# Side-chain edits to a minibinder against a bacterial GNAT acetyltransferase

The site on this bacterial GNAT family N-acetyltransferase posed a mixed chemical problem. Acidic and basic side chains lay close together, among loops containing glycine and proline, so a binder had to accommodate both charges while covering nonpolar patches and exposed backbone. The starting point was a helical minibinder of 93 residues.

Target sequence: MSIRPARDGEAGFLSDLALRSKAHWGYDAEFLAACREELSLSGPELAGRRTAVAERDGRIVGFTTLEGEPPQGVLGMMFVDPDAIGQGVGRLLFTHVVETARALGFTRFTIDADPNAEPFYEAMGGVPAGRVPSGSIPGRTLTRYLRTIPE

Starting binder sequence: PPYTAADRAEARRLSREIFPVIEEIIEVARARGEDRLADLLEFDGEAGAIWKIAKQISRQTKLDPDFADAVRPLLSELRRLLERLDAVRARER

Structure prediction before any mutation:
């Protein structure tokens, strides 16, 4: 299993993967419709958000973004194909984000976490740093995590 | 050619230039009673989440043509800065 930059033509596939991953956690059609624009990616957006994909046997099994400019970044998206959950894809992608952030001179990044992903981000060394409103769902709040980049 | 320290500094400078434009858009949103949008843009701005900000503004401009008209010159400037930032960062890849 390897990590590589997303290719220009993969935006539609990754947008679908994000929606399928979100649906896996039991969110209904109305909730997913409200999130669709936030979860949809365009080709230019892939490069601008430093989008990286995890591949296994020629198949994309997950992706993540690292956005912003040093010293402070954002892990804006991380999604694993439901068919690949429990195979270490999330850990591999997160490790890639940390390594990329260090190489680029970031000292920290934030994650606005879906509640279902909170245990994962805590296990990966994220620390709760507040509550923020959901961009897609009025009245909903998310935990903002902070991950520091050690030298 | 490699992505140099000078390139990183230019990308950082351009990224910082984006936030005054976002602050002006926030002021337009508040003046129009769009306090939820303004709050979202403030929280995303604190994180440096420029792509989230762009999506929220884009969503609002599709829903509200009068808002779109009100922010049009600011959106033009934001787009210009984002395009310049992307051009500098093309060597990062």
């Amino acid at each position: 299993m390897s990590i590589r930059p997303a290719r220009d033509g993969e935006a539609g596939f990754l947008s679908d993967l994000a929606l399928r991953s979100k649906a896996h956690w039991g969110y209904d059609a109305e909730f997913l419709a409200a999130c669709r624009e936030e979860l949809s990616l365009s080709g230019p957006e892939l490069a601008g958000r430093r989008t990286a994909v995890a591949e296994r046997d020629g198949r994309i099994v997950g992706f993540t973004t690292l956005e912003g400019e040093p010293p402070q970044g954002v892990l804006g998206m991380m999604f694993v194909d439901p068919d690949a959950i429990g195979q270490g894809v999330g850990r591999l992608l997160f490790t890639h984000v940390v390594e990329t952030a260090r190489a680029l001179g970031f000292t920290r990044f934030t994650i606005d976490a879906d509640p279902n992903a909170e245990p994962f981000y805590e296990a990966m060394g994220g620390v709760p740093a507040g509550r923020v409103p959901s961009g897609s769902i009025p009245g909903r709040t998310l935990t903002r995590y902070l991950r520091t980049i050690p030298e | 050619p490699p992505y140099t320290a000078a390139d990183r500094a230019e990308a950082r400078r351009l990224s910082r230039e984006i936030f005054p434009v976002i602050e002006e858009i926030i002021e337009v949103a508040r003046a129009r009673g769009e306090d939820r949008l303004a709050d979202l843009l403030e929280f995303d701005g604190e994180a440096g989440a420029i792509w989230k900000i762009a999506k929220q503004i884009s969503r609002q401009t599709k829903l509200d043509p009068d808002f779109a008209d009100a922010v049009r010159p600011l959106l033009s400037e934001l787009r210009r800065l984002l395009e310049r930032l992307d051009a500098v960062r093309a060597r990062e890849r």

All structures and changes in binding described here were predicted, and none was measured. Each variant carried one edit and was compared with the reference, the best design up to that point. Edited positions belong to the binder, and the residues they contacted belong to the target.

## 1. L to V at position 40

L40, in helix 2, rested against target P133 and G135. Shortening it to valine was computed to be strongly favorable, and the variant became the reference.

V40 kept the same partners. Elsewhere, binder K55 and S58 gained contacts with target E37, and binder R59 formed a hydrogen bond to the backbone of target S136, although some other contacts were lost. The smaller side chain may have let the binder settle better against this loop.

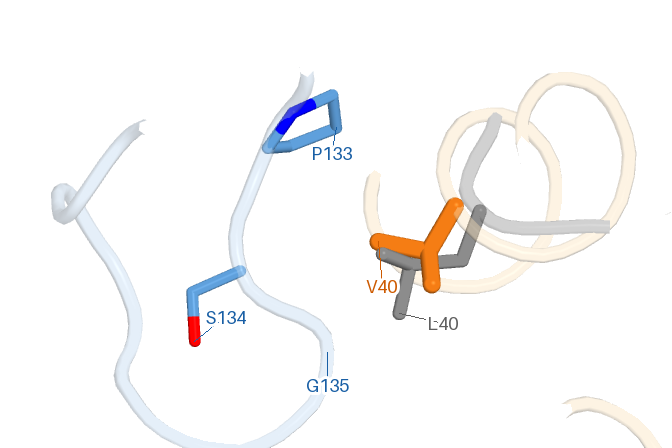
L to V at position 40 beside target P133, S134 and G135, with the old side chain gray, the new one orange and target residues blue. Throughout, dashed lines are the polar contacts of just the one model drawn; the discussion ignores those that don't recur across predictions.

## 2. K to Y at position 55

K55, in helix 3, lay against target E37 and E38, hydrogen-bonded to the S40 backbone and formed a salt bridge with E45, despite the nearby positive charge of R49. Tyrosine was computed to be highly unfavorable and was not kept.

Y55 retained only the packing with E37 and E38. Losing the charge pair and backbone bond probably contributed to the penalty.

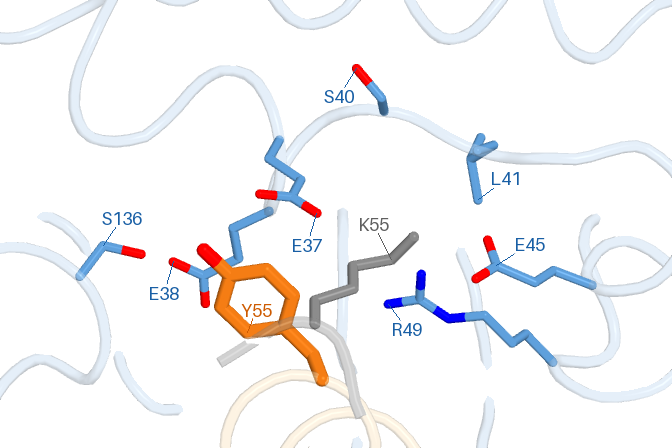
K to Y at position 55, with target E37, E38, S40, E45 and R49.

## 3. R to L at position 12

R12, in helix 1, leaned on target E69. The change to leucine was computed to be about neutral, so the reference stood.

L12 only grazed E69 and P70, while contacts elsewhere were both gained and lost. The arginine apparently contributed little.

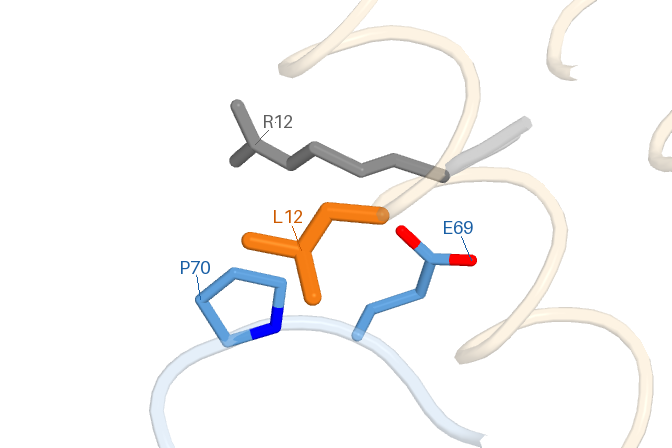
R to L at position 12, with target E69 and P70.

## 4. Q to F at position 56

Q56, in helix 3, touched target G135 and hydrogen-bonded to S136. Phenylalanine was computed to be favorable, and this variant became the reference.

F56 gave up the hydrogen bond but spanned G135 and E38. A flat ring can cover glycine backbone and the methylene groups of glutamate, which likely outweighed the lost polar contact.

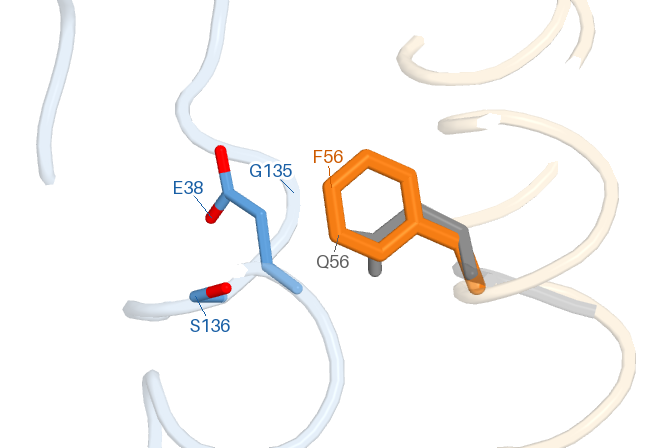
Q to F at position 56, with target E38, G135 and S136.

## 5. W to D at position 51

W51, in helix 3, was nestled among target E45, G48, R49 and E67. Aspartate was computed to be severely unfavorable and was discarded.

The variant could not be placed reliably on the target, so its contacts were unknown. Removing a broad aromatic surface and putting a negative charge near glutamates could both have hurt.

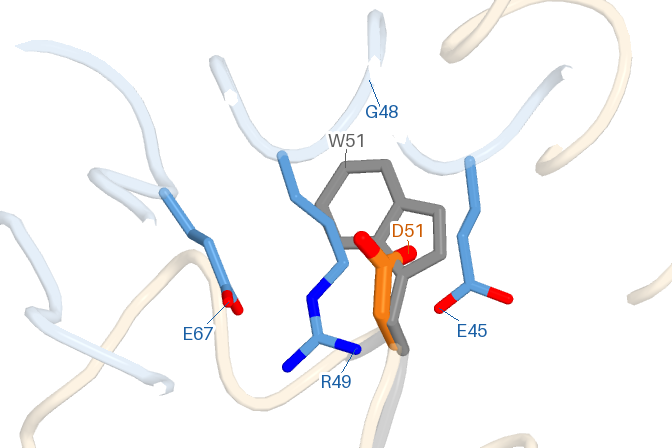
W to D at position 51, overlaid on the reference pose with target E45, G48, R49 and E67.

## 6. A to L at position 11

A11, in helix 1, made only glancing contact with target E69. Enlarging it to leucine was computed to be unfavorable, and alanine stayed.

L11 made fuller contact with E69, so the contacts offered no clear explanation. Nonpolar bulk may have been a poor neighbor for this carboxylate.

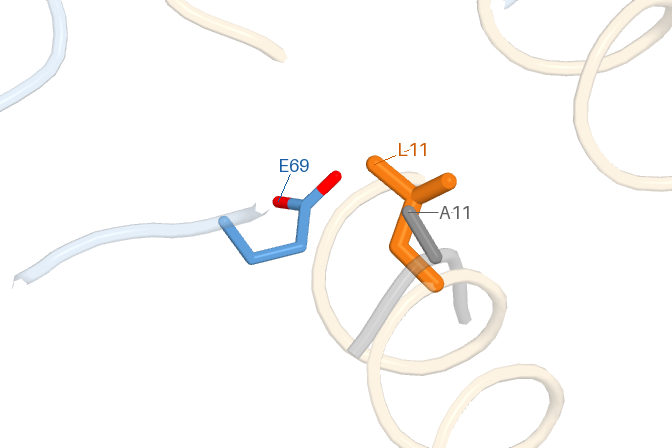
A to L at position 11, with target E69.

## 7. R to Y at position 89

R89, in helix 4, lay along target G48 and the like-charged R50, hydrogen-bonded to the G48 backbone and formed a salt bridge with E69. A large unfavorable change was computed for tyrosine, which was not adopted.

Y89 contacted A47, G48, R50 and E69 and hydrogen-bonded to R50 and E69. These contacts seemingly could not replace the salt bridge and the bond to the G48 backbone.

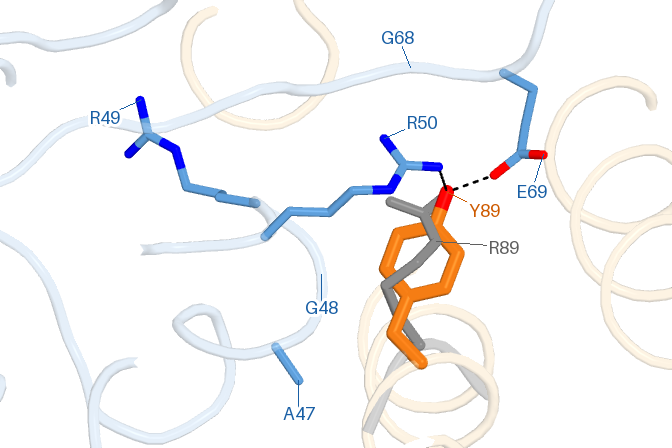
R to Y at position 89, with target A47, G48, R50 and E69.

## 8. E to P at position 92

E92, near the end of helix 4, formed a salt bridge with target R50. Proline was computed to be strongly unfavorable, leaving the reference unchanged.

P92 had no persistent target contact. Binder R89 also lost its packing with target R50, and binder W51 its contact with target E67. The missing charge and a disturbed helix were both plausible causes.

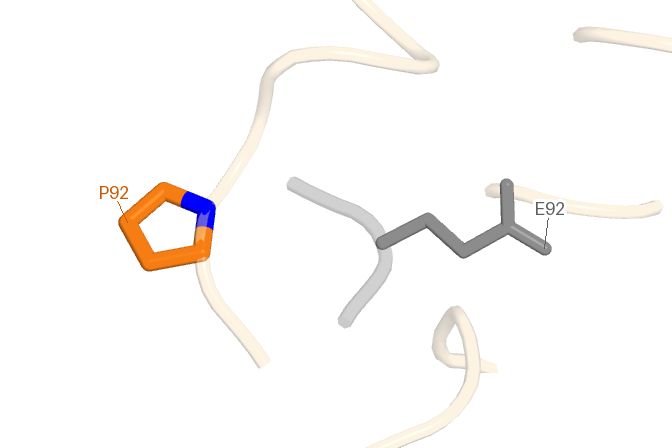
E to P at position 92, with the old binder overlaid on the new pose and no target residue near enough to draw.

## 9. K to R at position 55

Arginine preserved the charge of K55, which contacted target E37, E38, S40 and E45. The edit was computed to be highly unfavorable, and lysine was retained.

R55 kept the S40 backbone bond and E45 salt bridge, and remained near R49, but no longer lay against E37 and E38. Tyrosine had shown the opposite pattern, suggesting that the position needed packing and polar contacts together.

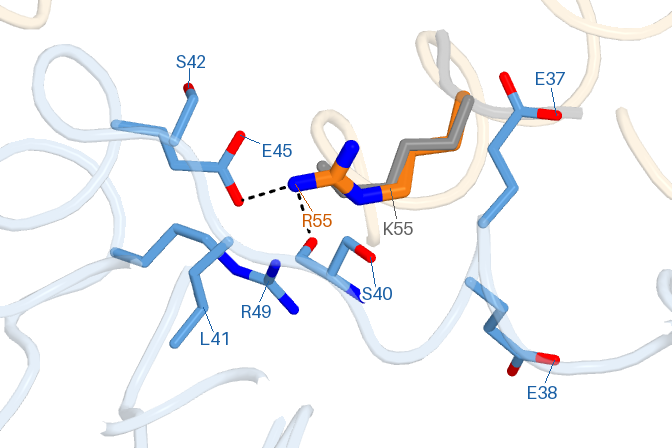
K to R at position 55, with target E37, E38, S40, E45 and R49.

## 10. R to K at position 89

This edit also conserved charge, at the arginine linking target G48 and E69. Lysine was computed to be unfavorable and was not carried forward.

K89 kept the E69 salt bridge and the packing with G48 and R50, but lost the G48 backbone bond. The retained charge may explain why it cost less than tyrosine, while the branched guanidinium group seemed necessary to reach both partners.

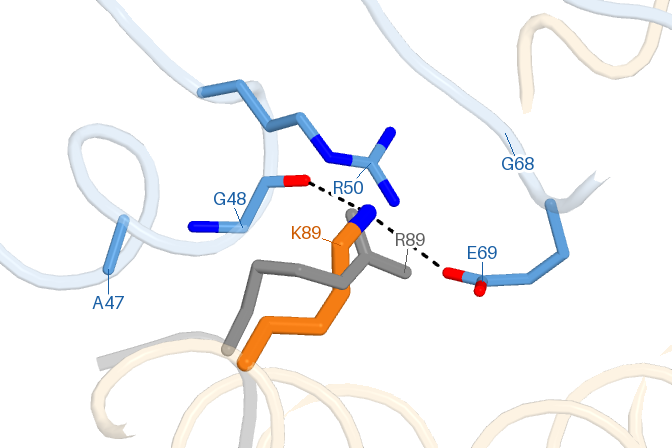
R to K at position 89, with target G48, R50 and E69.

## 11. R to W at position 89

Tryptophan put a large, neutral ring system where R89 had met target G48, R50 and E69. The computed effect was strongly unfavorable, and the reference stood.

No dependable binding pose emerged. As with tyrosine, aromatic bulk was presumably a poor substitute for a flexible, charged hydrogen-bond donor.

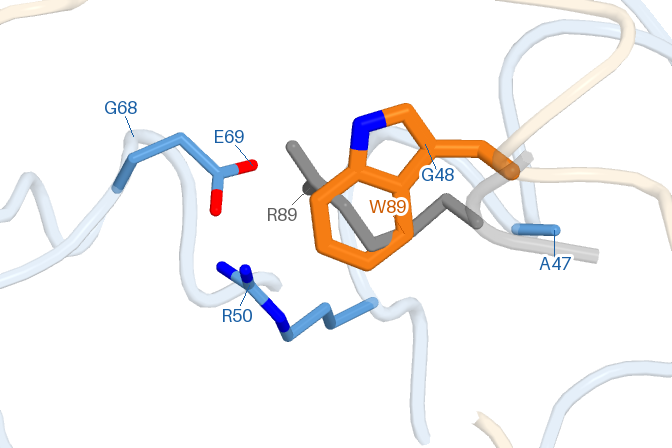
R to W at position 89, with target G48, R50 and E69.

## 12. A to P at position 5

A5, early in helix 1, had no lasting contact with the target. Proline was computed to make essentially no difference and was not kept.

P5 likewise stayed clear of the target. Proline is often tolerated in the first turn of a helix, which may explain the result.

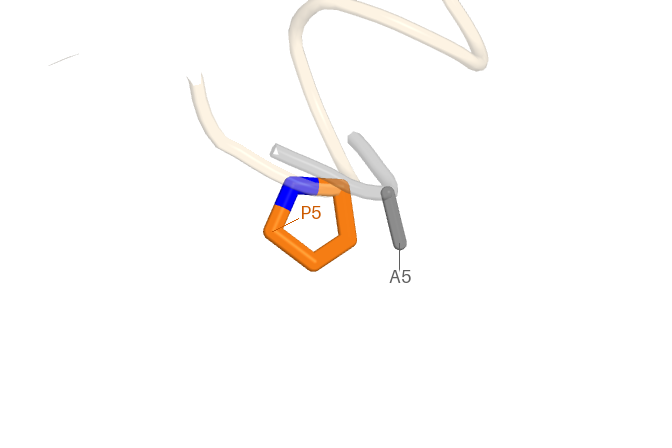
A to P at position 5, with no target residue near enough to draw.

## 13. R to N at position 59

R59, in helix 3, rested on target E37 and hydrogen-bonded to the G135 backbone. Asparagine was computed to be unfavorable, so arginine remained.

N59 only brushed E37 and lost the backbone bond. It was probably too short to join the target's helix and loop.

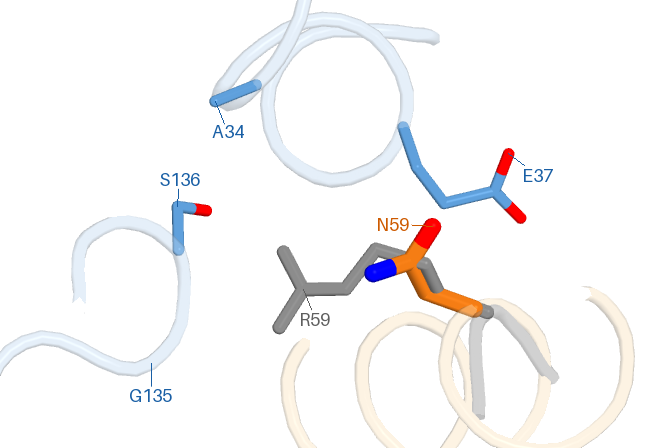
R to N at position 59, with target A34, E37, G135 and S136.

## 14. K to P at position 52

K52, in helix 3, lay against target E38. For proline the computed change was sharply unfavorable, and the edit was dropped.

P52 made only faint contact with R49 and E67. Binder W51 lost target E67, and binder K55 lost target E37 and E38, suggesting that proline had also distorted the surrounding helix.

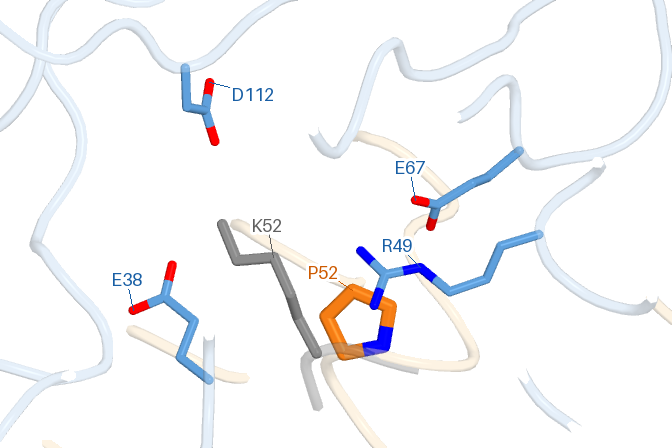
K to P at position 52, with target E38, R49, E67 and D112.

## 15. R to N at position 89

Asparagine offered a short, neutral amide in place of the arginine that bonded to target G48 and E69. It was computed to be very unfavorable and was not retained.

The variant's placement on the target was uncertain. Together with the other edits here, this implied that polarity could not replace length and positive charge.

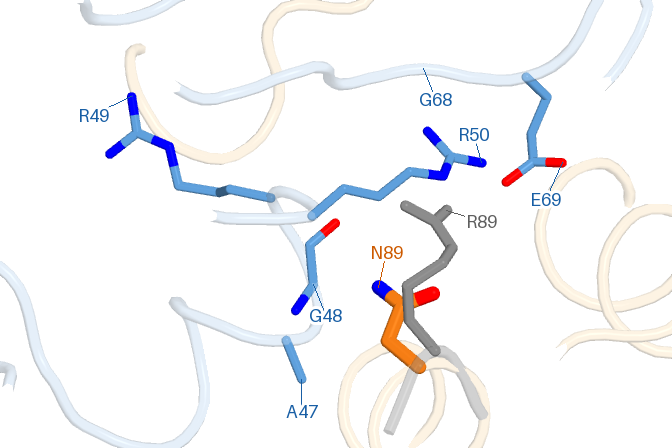
R to N at position 89, overlaid on the reference pose with target G48, R50 and E69.

## 16. D to S at position 86

D86, in helix 4, sat against target P44. Serine was computed to be favorable, and the variant became the reference.

S86 kept that contact and added a hydrogen bond to the P44 backbone. Binder W51 gained contact with target P44 and a bond to the G48 backbone, while losing E67. Unlike a carboxylate, a hydroxyl can donate to a backbone carbonyl, which probably helped.

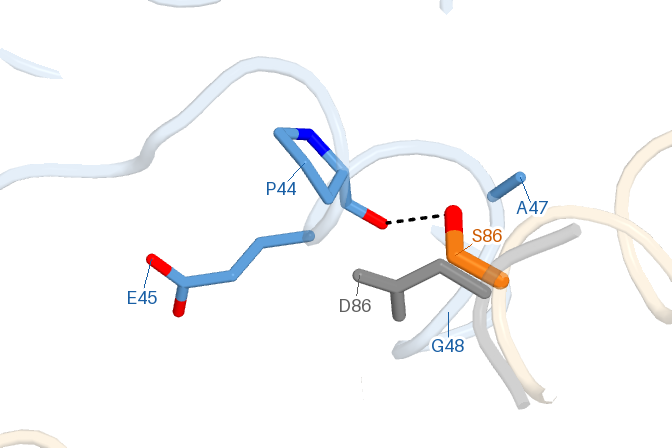
D to S at position 86, with target P44, E45, A47 and G48.

## The resulting design

The best design combined L to V at position 40, Q to F at position 56 and D to S at position 86. Its predicted binding was far more favorable than that of the starting design, and its interface was modelled with confidence.

Final binder sequence: PPYTAADRAEARRLSREIFPVIEEIIEVARARGEDRLADVLEFDGEAGAIWKIAKFISRQTKLDPDFADAVRPLLSELRRLLERLSAVRARER

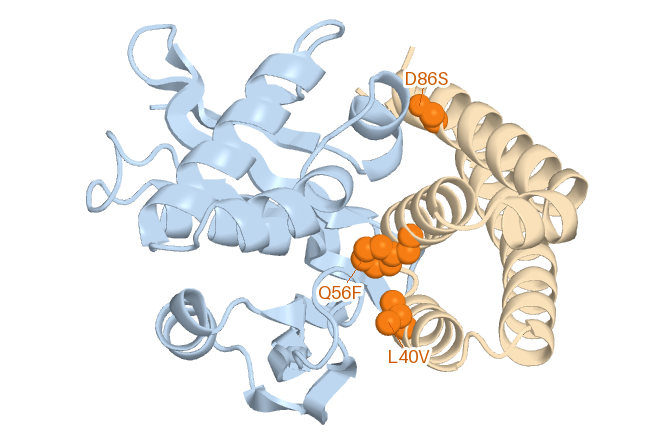
The whole final complex, with the target pale blue, the binder pale orange and the side chains that differ from the start as orange spheres.

## What the predictions favored

The predictions favored an interface carried by binder helices 2, 3 and 4. Its charged positions were selective: lysine at 55 for target E38, S40 and E45, and arginine at 89 for target G48 and E69. Even exchanging lysine and arginine was computed to weaken binding. Arginine at 59 was preferred to a short amide for reaching target E37 and G135.

Among uncharged residues, the models favored tryptophan at 51 against target E45, G48 and R49, compact valine at 40 and aromatic phenylalanine at 56 beside target G135, and a small hydroxyl at 86 for the target P44 backbone.

They argued against aspartate at 51, leucine at 11, tyrosine at 55, neutral residues at 89, and proline in place of binder K52 or E92, which paired with target D112 and R50 in the final model. Positions 5 and 12 tolerated the edits tried, with no predicted gain.